The target was a DUF3077 domain-containing protein from an unclassified Pseudomonas.

Target sequence: MSDISELETAGVTSFARCGDGEHRLFSINPHIPANVALEYASMLQNCASQLMLDAAMGEGERHIAWAAFYMGEMAAAIVDDVSIRNPSLP

Starting minibinder sequence: DRVRRRLRRVLLRHAEGAIEGASILERLARRGSDENAEVFRPPAGYFLDHAERIVRRLRRLSDDDDDEARRARESILDAAARIARSLS

Here is the predicted structure of the unmutated complex.
Amino acid sequence: MSDISELETAGVTSFARCGDGEHRLFSINPHIPANVALEYASMLQNCASQLMLDAAMGEGERHIAWAAFYMGEMAAAIVDDVSIRNPSLP
Amino acid sequence: DRVRRRLRRVLLRHAEGAIEGASILERLARRGSDENAEVFRPPAGYFLDHAERIVRRLRRLSDDDDDEARRARESILDAAARIARSLS
Repeated sequence: MSDISELETAGVTSFARCGDGEHRLFSINPHIPANVALEYASMLQNCASQLMLDAAMGEGERHIAWAAFYMGEMAAAIVDDVSIRNPSLP
Repeated sequence: DRVRRRLRRVLLRHAEGAIEGASILERLARRGSDENAEVFRPPAGYFLDHAERIVRRLRRLSDDDDDEARRARESILDAAARIARSLS
């Protein structure tokens, strides 16, 4: 059974869709220890959650909502690459 | 198996965050003009898709007799379905 500290990012997840979804600007670098990557993803998700709450309470400030989305997108890409799209996991 | 429980906990937390983000974006999409809907609906859909992907992975990581985990997954999918209907 694999230890989470022995897992690494796979380097197979791209994100930041643009050009009507035809392109993705960024990808996750491979070989980052999963515990490091997931800690960073948790930090991004916490920030995104706070910004989304601020946008909802502040009557939908667009720039705050977009910033929250971009941080959430980064967090989601990390989680995908470490876990969902990682061929090293059973 | 402490590692497996930790990974499940992390994944569950991210799925719940994705649902919360989708819910907020859905409310912003319904606010005001058709322009808001076009701006916020696609990112809301993105988080719904992400939450569903996480649930599929959690199912593969779970013990068959963990009812608490199963209920958590079902709650996430129920919320995702409600938000998806609201976005359609």

All structures and binding effects described here came from computation rather than measurement.

The first step made I24N and R31Q on the binder, and predicted binding fell relative to the starting design, which remained the running best. I24, in the first helix, had rested against target M52 and L53, whereas R31, in a loop, only grazed the target. The variant could not be placed with confidence. A polar asparagine probably suited that hydrophobic patch poorly, although the two substitutions were not separated.

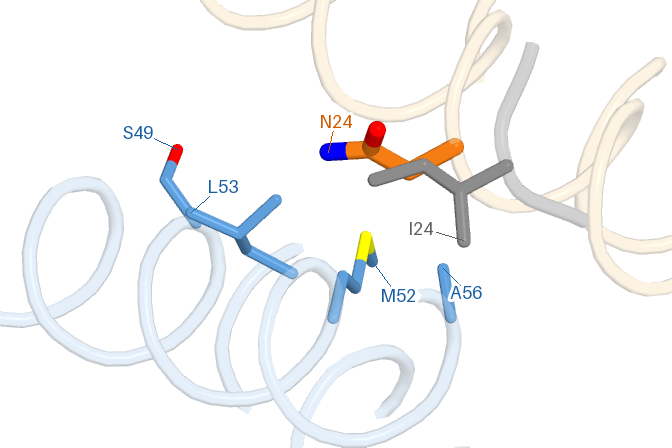
Binder substitution I24N beside target M52 and L53, with the old side chain in gray, the new one in orange and target residues in blue. Here and below, any dashes link polar atoms that lie close in one sampled model; the text goes by what most predictions agree on, which may be fewer bonds.

With L11F, the binder was predicted to lose affinity. L11, in the first helix, had lain against target S83, and no reliable pose emerged for its replacement. The rigid aromatic ring may have needed more room than the site offered, and leucine was kept.

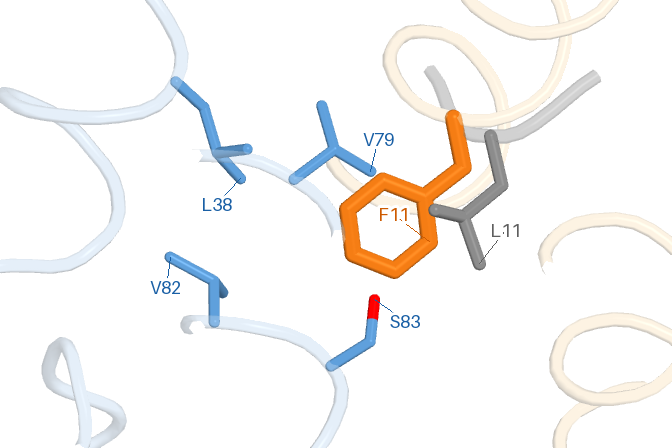
Binder substitution L11F near target L38, V79, V82 and S83.

The affinity of the H14D, P43F and R60D variant was estimated to be far below that of the running best. In the binder's first helix, H14 had contacted target A41, Q45 and V79 and hydrogen-bonded to Q45. In its second, P43 had sat against target W66 and F69, while R60 scarcely reached P90. Two well-engaged sites thus changed together, and without a dependable structure the loss could not be apportioned.

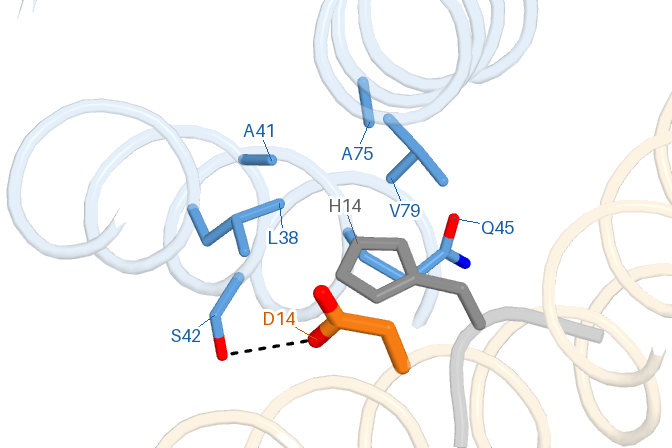
Binder substitution H14D among target A41, Q45 and V79.

Modeling suggested that, upon G17D, the binder lost affinity. This first-helix glycine had only brushed target Q45, and the variant's placement was uncertain. A glycine with little contact can still allow helices to approach closely, so a charged side chain may have crowded the interface.

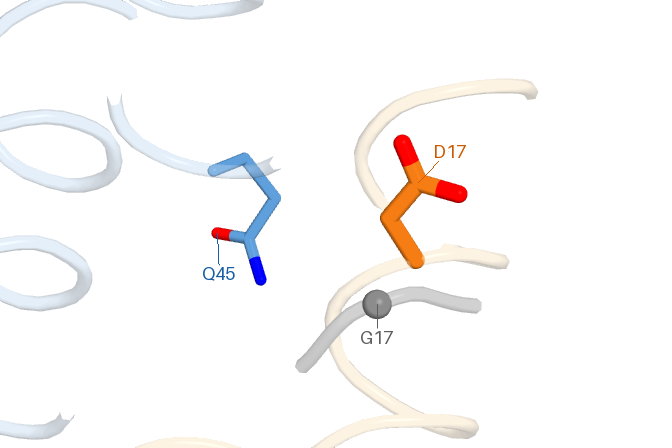
Binder substitution G17D opposite target Q45.

The R57M variant was predicted to associate less readily than the running best. From the second helix, R57 had hydrogen-bonded to the backbone of target S83, I84 and P90 and leaned on I84 and L89. Methionine preserves a long nonpolar chain but cannot donate those bonds, a likely explanation that the uncertain model could not confirm.

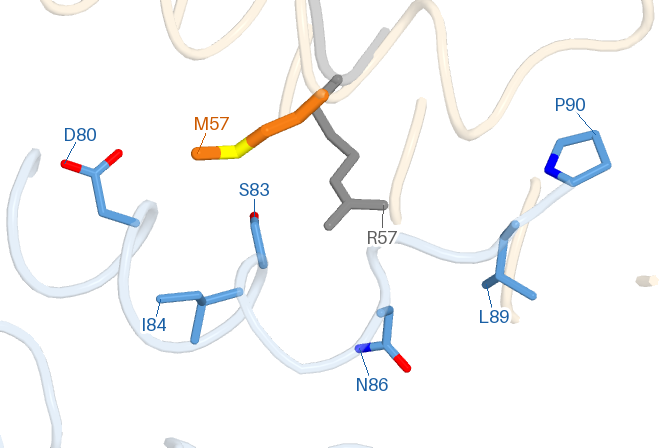
Binder substitution R57M near target S83, I84, L89 and P90.

With I24P in place, the binder was expected to bind far worse. No credible complex was obtained to show what became of the contacts with target M52 and L53. Proline lacks the backbone amide hydrogen that a helix uses, so it may have distorted the first helix as well as removing a hydrophobic contact.

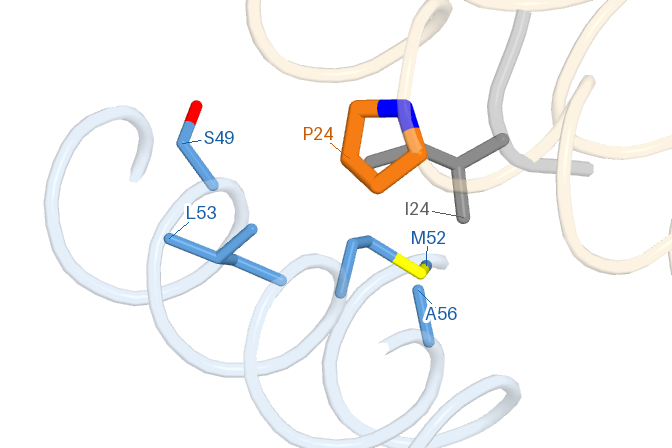
Binder substitution I24P beside target S49, M52, L53 and A56.

R53K on the binder lowered predicted binding. R53, in the second helix, had formed a salt bridge with target D80 and touched I84. Lysine kept the bridge but not the I84 contact, and binder H50 lost its hydrogen bond to D80, although binder L61 gained contact with target L89. Positive charge alone therefore seemed insufficient, perhaps because arginine's broad guanidinium group better supported the local arrangement.

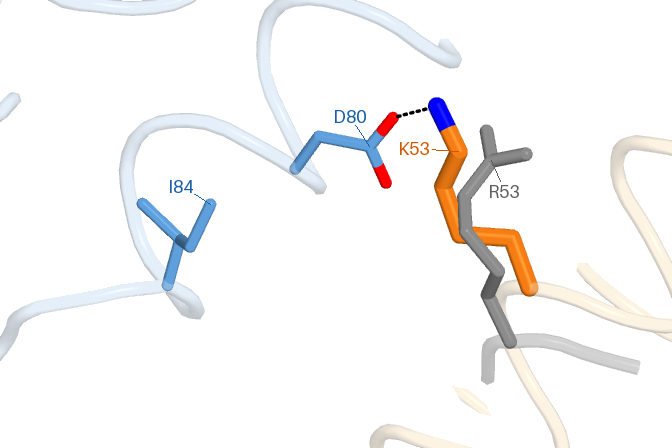
Binder substitution R53K with target D80 and I84.

When the binder took on F47M, the computed result was a loss of binding. F47, in the second helix, had reached target M52, F69 and G72, of which methionine retained only G72. Binder H14 also lost its backbone hydrogen bond with target Q45, while binder L28 gained contact with target A55. The flat ring apparently spanned a surface that a slender, flexible chain could not.

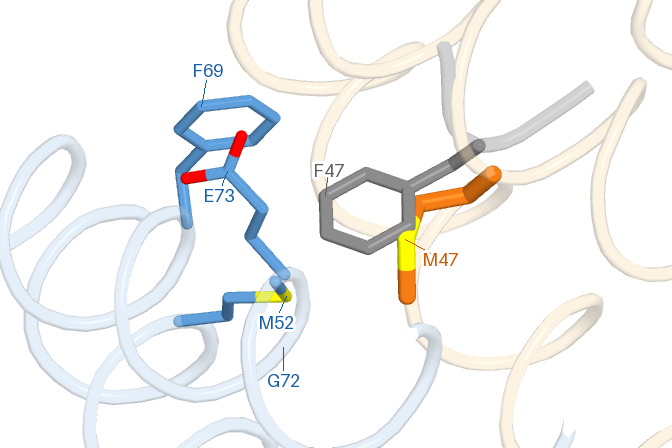
Binder substitution F47M among target M52, F69, G72 and E73.

For the H14D, I19L and Y46D variant, estimated affinity was far lower than that of the running best. Binder I19, in the first helix, had made no consistent contact, but Y46, in the second, had covered target F69, E73 and A76. The complex could not be modeled reliably. Aspartate at 46 may have been repelled by E73, but H14D had already featured in a large loss and could equally have been responsible.

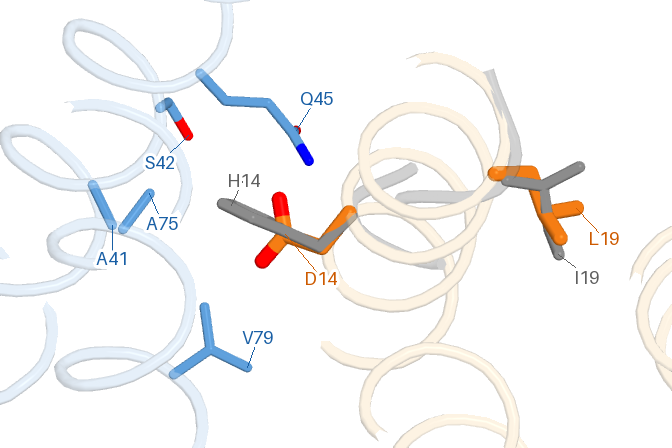
Binder substitutions H14D and I19L, laid onto the earlier design's pose, with target A41, Q45 and V79.

Upon H14E and F47Y, the binder lost modeled affinity. Its position on the target was unresolved. Glutamate placed a charge where histidine had met target A41, Q45 and V79, and tyrosine added a hydroxyl where phenylalanine had met M52 and F69. Either group could have been costly to bury.

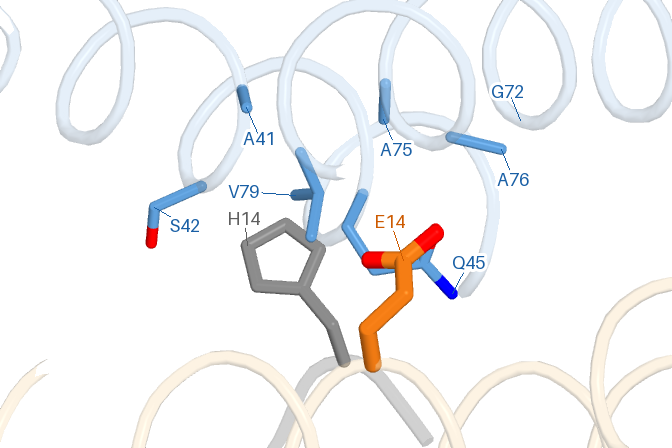
Binder substitution H14E near target A41, S42, Q45 and V79.

The variant combining E20M, I54L and R57M was predicted to associate less readily than the running best. Binder E20, in the first helix, had barely reached target L53, and I54, in the second, had rested on target V79. No trustworthy pose was found. Because R57M had been unfavorable alone, losing its hydrogen bonds to the target backbone was a reasonable, if possibly partial, explanation.

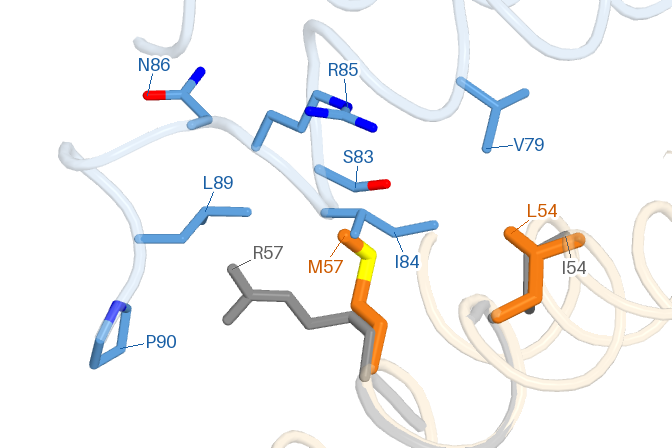
Binder substitutions R57M and I54L, laid onto the earlier design's pose, with target V79, S83, I84 and P90.

With H14L alone, the binder was expected to bind far worse. Leucine could in principle pack against target A41 and V79, but its side chain cannot hydrogen-bond to Q45, and the variant found no convincing placement. This step isolated position 14 and suggested that hydrophobicity could not replace the shape and polarity of histidine.

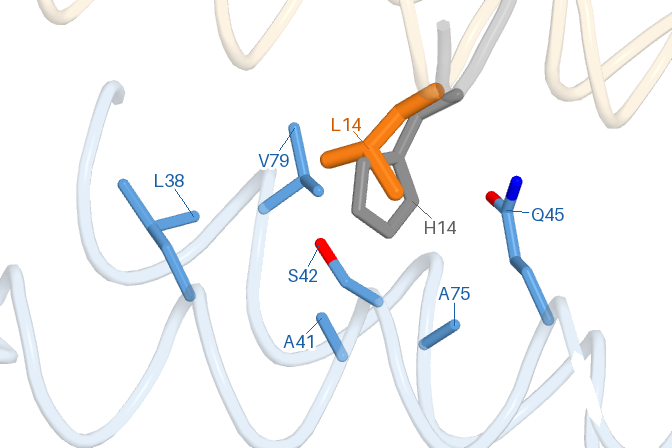
Binder substitution H14L among target L38, A41, Q45 and V79.

R4F, G21Y and V39S together reduced predicted binding. In the binder's first helix, F4 merely skimmed target S88, where arginine had made no steady contact. G21 had hardly touched target M52, whereas Y21 contacted Q45, A48, S49 and M52 and hydrogen-bonded to S49 and the Q45 backbone. In the second helix, S39 gave up the packing of valine against target W66. That loss, or strain from fitting tyrosine, may have outweighed the added contacts, and none of the substitutions was kept.

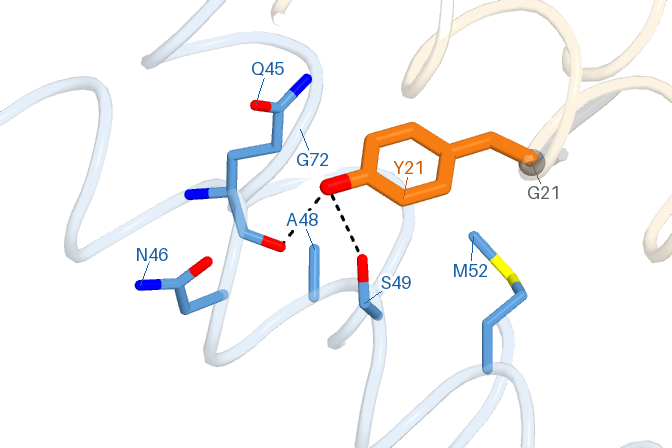
Binder substitution G21Y beside target Q45, A48, S49 and M52.

Introducing Y46W, E52R and I54L into the second helix resulted in a predicted loss of binding. Tryptophan met the same target residues as tyrosine, position 52 stayed out of contact, and L54 drew away from target V79. Binder H50 lost its contacts with V79 and D80, and binder L11 its contact with S83. New pairings of binder L28 with target A55 and binder R57 with target D80 apparently did not offset this loosening.

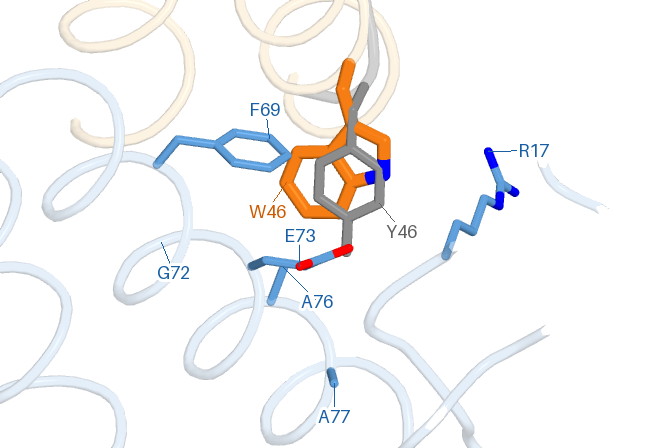
Binder substitution Y46W with target F69, E73 and A76.

The Y46F variant's affinity was estimated to be higher than that of the starting design, which it replaced as the running best. The ring still lay on target F69, E73 and A76. Elsewhere, binder L28 gained contact with target A55, and binder N36 lost a hydrogen bond to target R62. These contacts did not clearly explain the gain, though the hydroxyl may have been costly to desolvate.

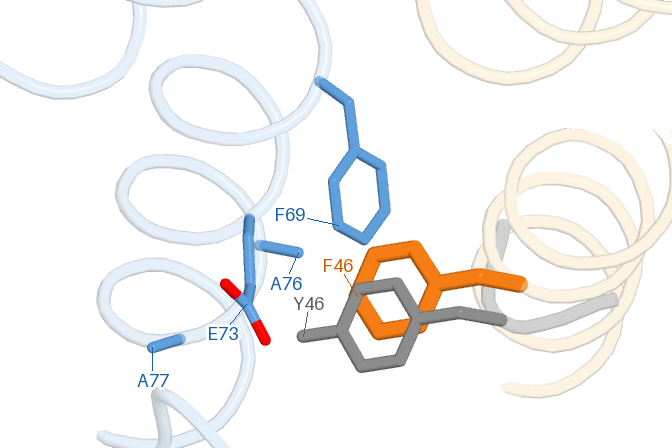
Binder substitution Y46F with target F69, E73, A76 and A77.

Modeling suggested that, upon R60K, the binder retained about the same affinity. In the running best, R60 hydrogen-bonded to the backbone of target P90. Lysine made no lasting contact, while the bond between binder N36 and target R62 returned. The P90 bond from this position thus appeared dispensable, but the substitution was not carried forward.

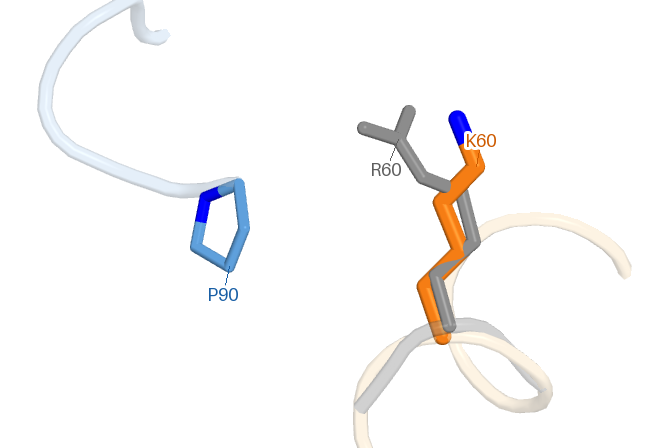
Binder substitution R60K near target P90.

The R6Q and V39E variant was predicted to associate more readily than the running best, and both substitutions were carried forward. In the first helix, R6 had only grazed the target's N-terminal loop, whereas Q6 hydrogen-bonded to its D3 and the backbone of its I4. Binder E39 preserved the packing on target W66 and added a hydrogen bond to it and a salt bridge with R62. Among nearby shifts, binder N36 regained its bond to R62 and binder E35 lost its bridge to that residue. Both new side chains found complementary polar partners, so neither could be credited alone.

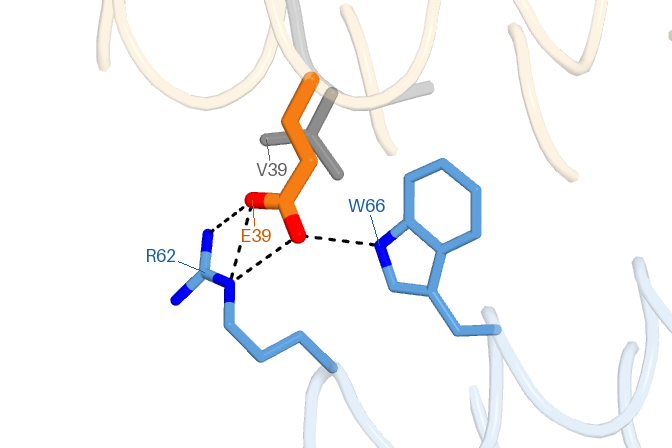
Binder substitution V39E with target R62 and W66.

With I24V, F40Y and R60V in place, the binder was expected to bind better, and it became the running best. V24 kept target M52 and exchanged L53 for A56. In the second helix, Y40 only brushed target R62, A65 and W66, against which phenylalanine had packed, and V60 lost the bond to target P90. The contacts did not account for the improvement, and no substitution was isolated.

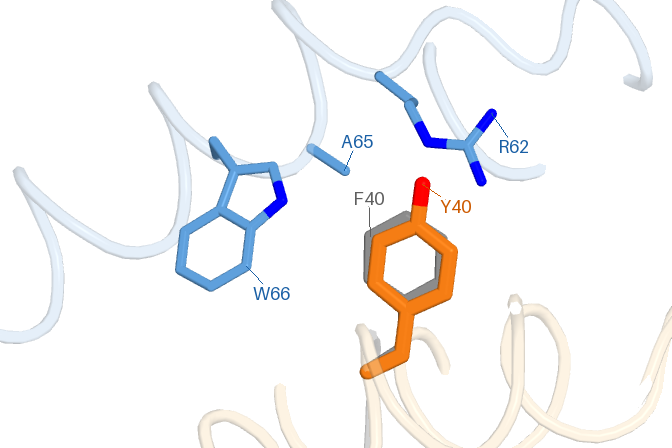
Binder substitution F40Y near target R62, A65 and W66.

The best design overall carried R6Q, I24V, V39E, F40Y, Y46F and R60V. It had a confidently modeled interface and was predicted to bind far better than the starting design.

Final sequence: DRVRRQLRRVLLRHAEGAIEGASVLERLARRGSDENAEEYRPPAGFFLDHAERIVRRLRVLSDDDDDEARRARESILDAAARIARSLS

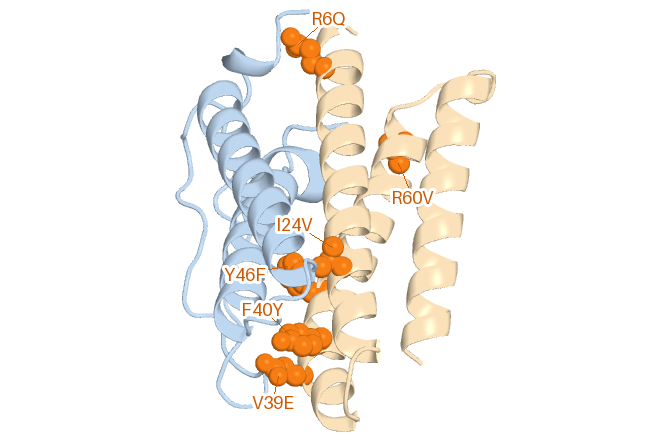
The whole final complex, with the target in pale blue, the binder in pale orange and side chains that differ from the start as orange spheres.

Taken together, the predictions favored two binder helices presenting a hydrophobic center with specific polar contacts around it. At the center, they favored phenylalanine at binder positions 46 and 47 against the target surface around F69, with P43 alongside on target W66, and a branched nonpolar residue at 24 against target M52. Around this, they favored histidine at 14 facing target A41, Q45 and V79, arginine at 53 joining binder H50 on target D80, and arginine at 57 to bond with the target's C-terminal backbone. Glutamine at 6, for the target's N-terminal loop, and glutamate at 39, for target R62 and W66, were favored as a pair, while position 60 needed no steady contact.

The predictions disfavored proline at binder position 24, aspartate at 17, phenylalanine at 11 and methionine at 47 or 57, along with every variant that replaced H14. Even lysine for arginine at 53 lowered predicted affinity, suggesting that this target called for side chains matched in shape and hydrogen bonding as well as in charge and hydrophobicity.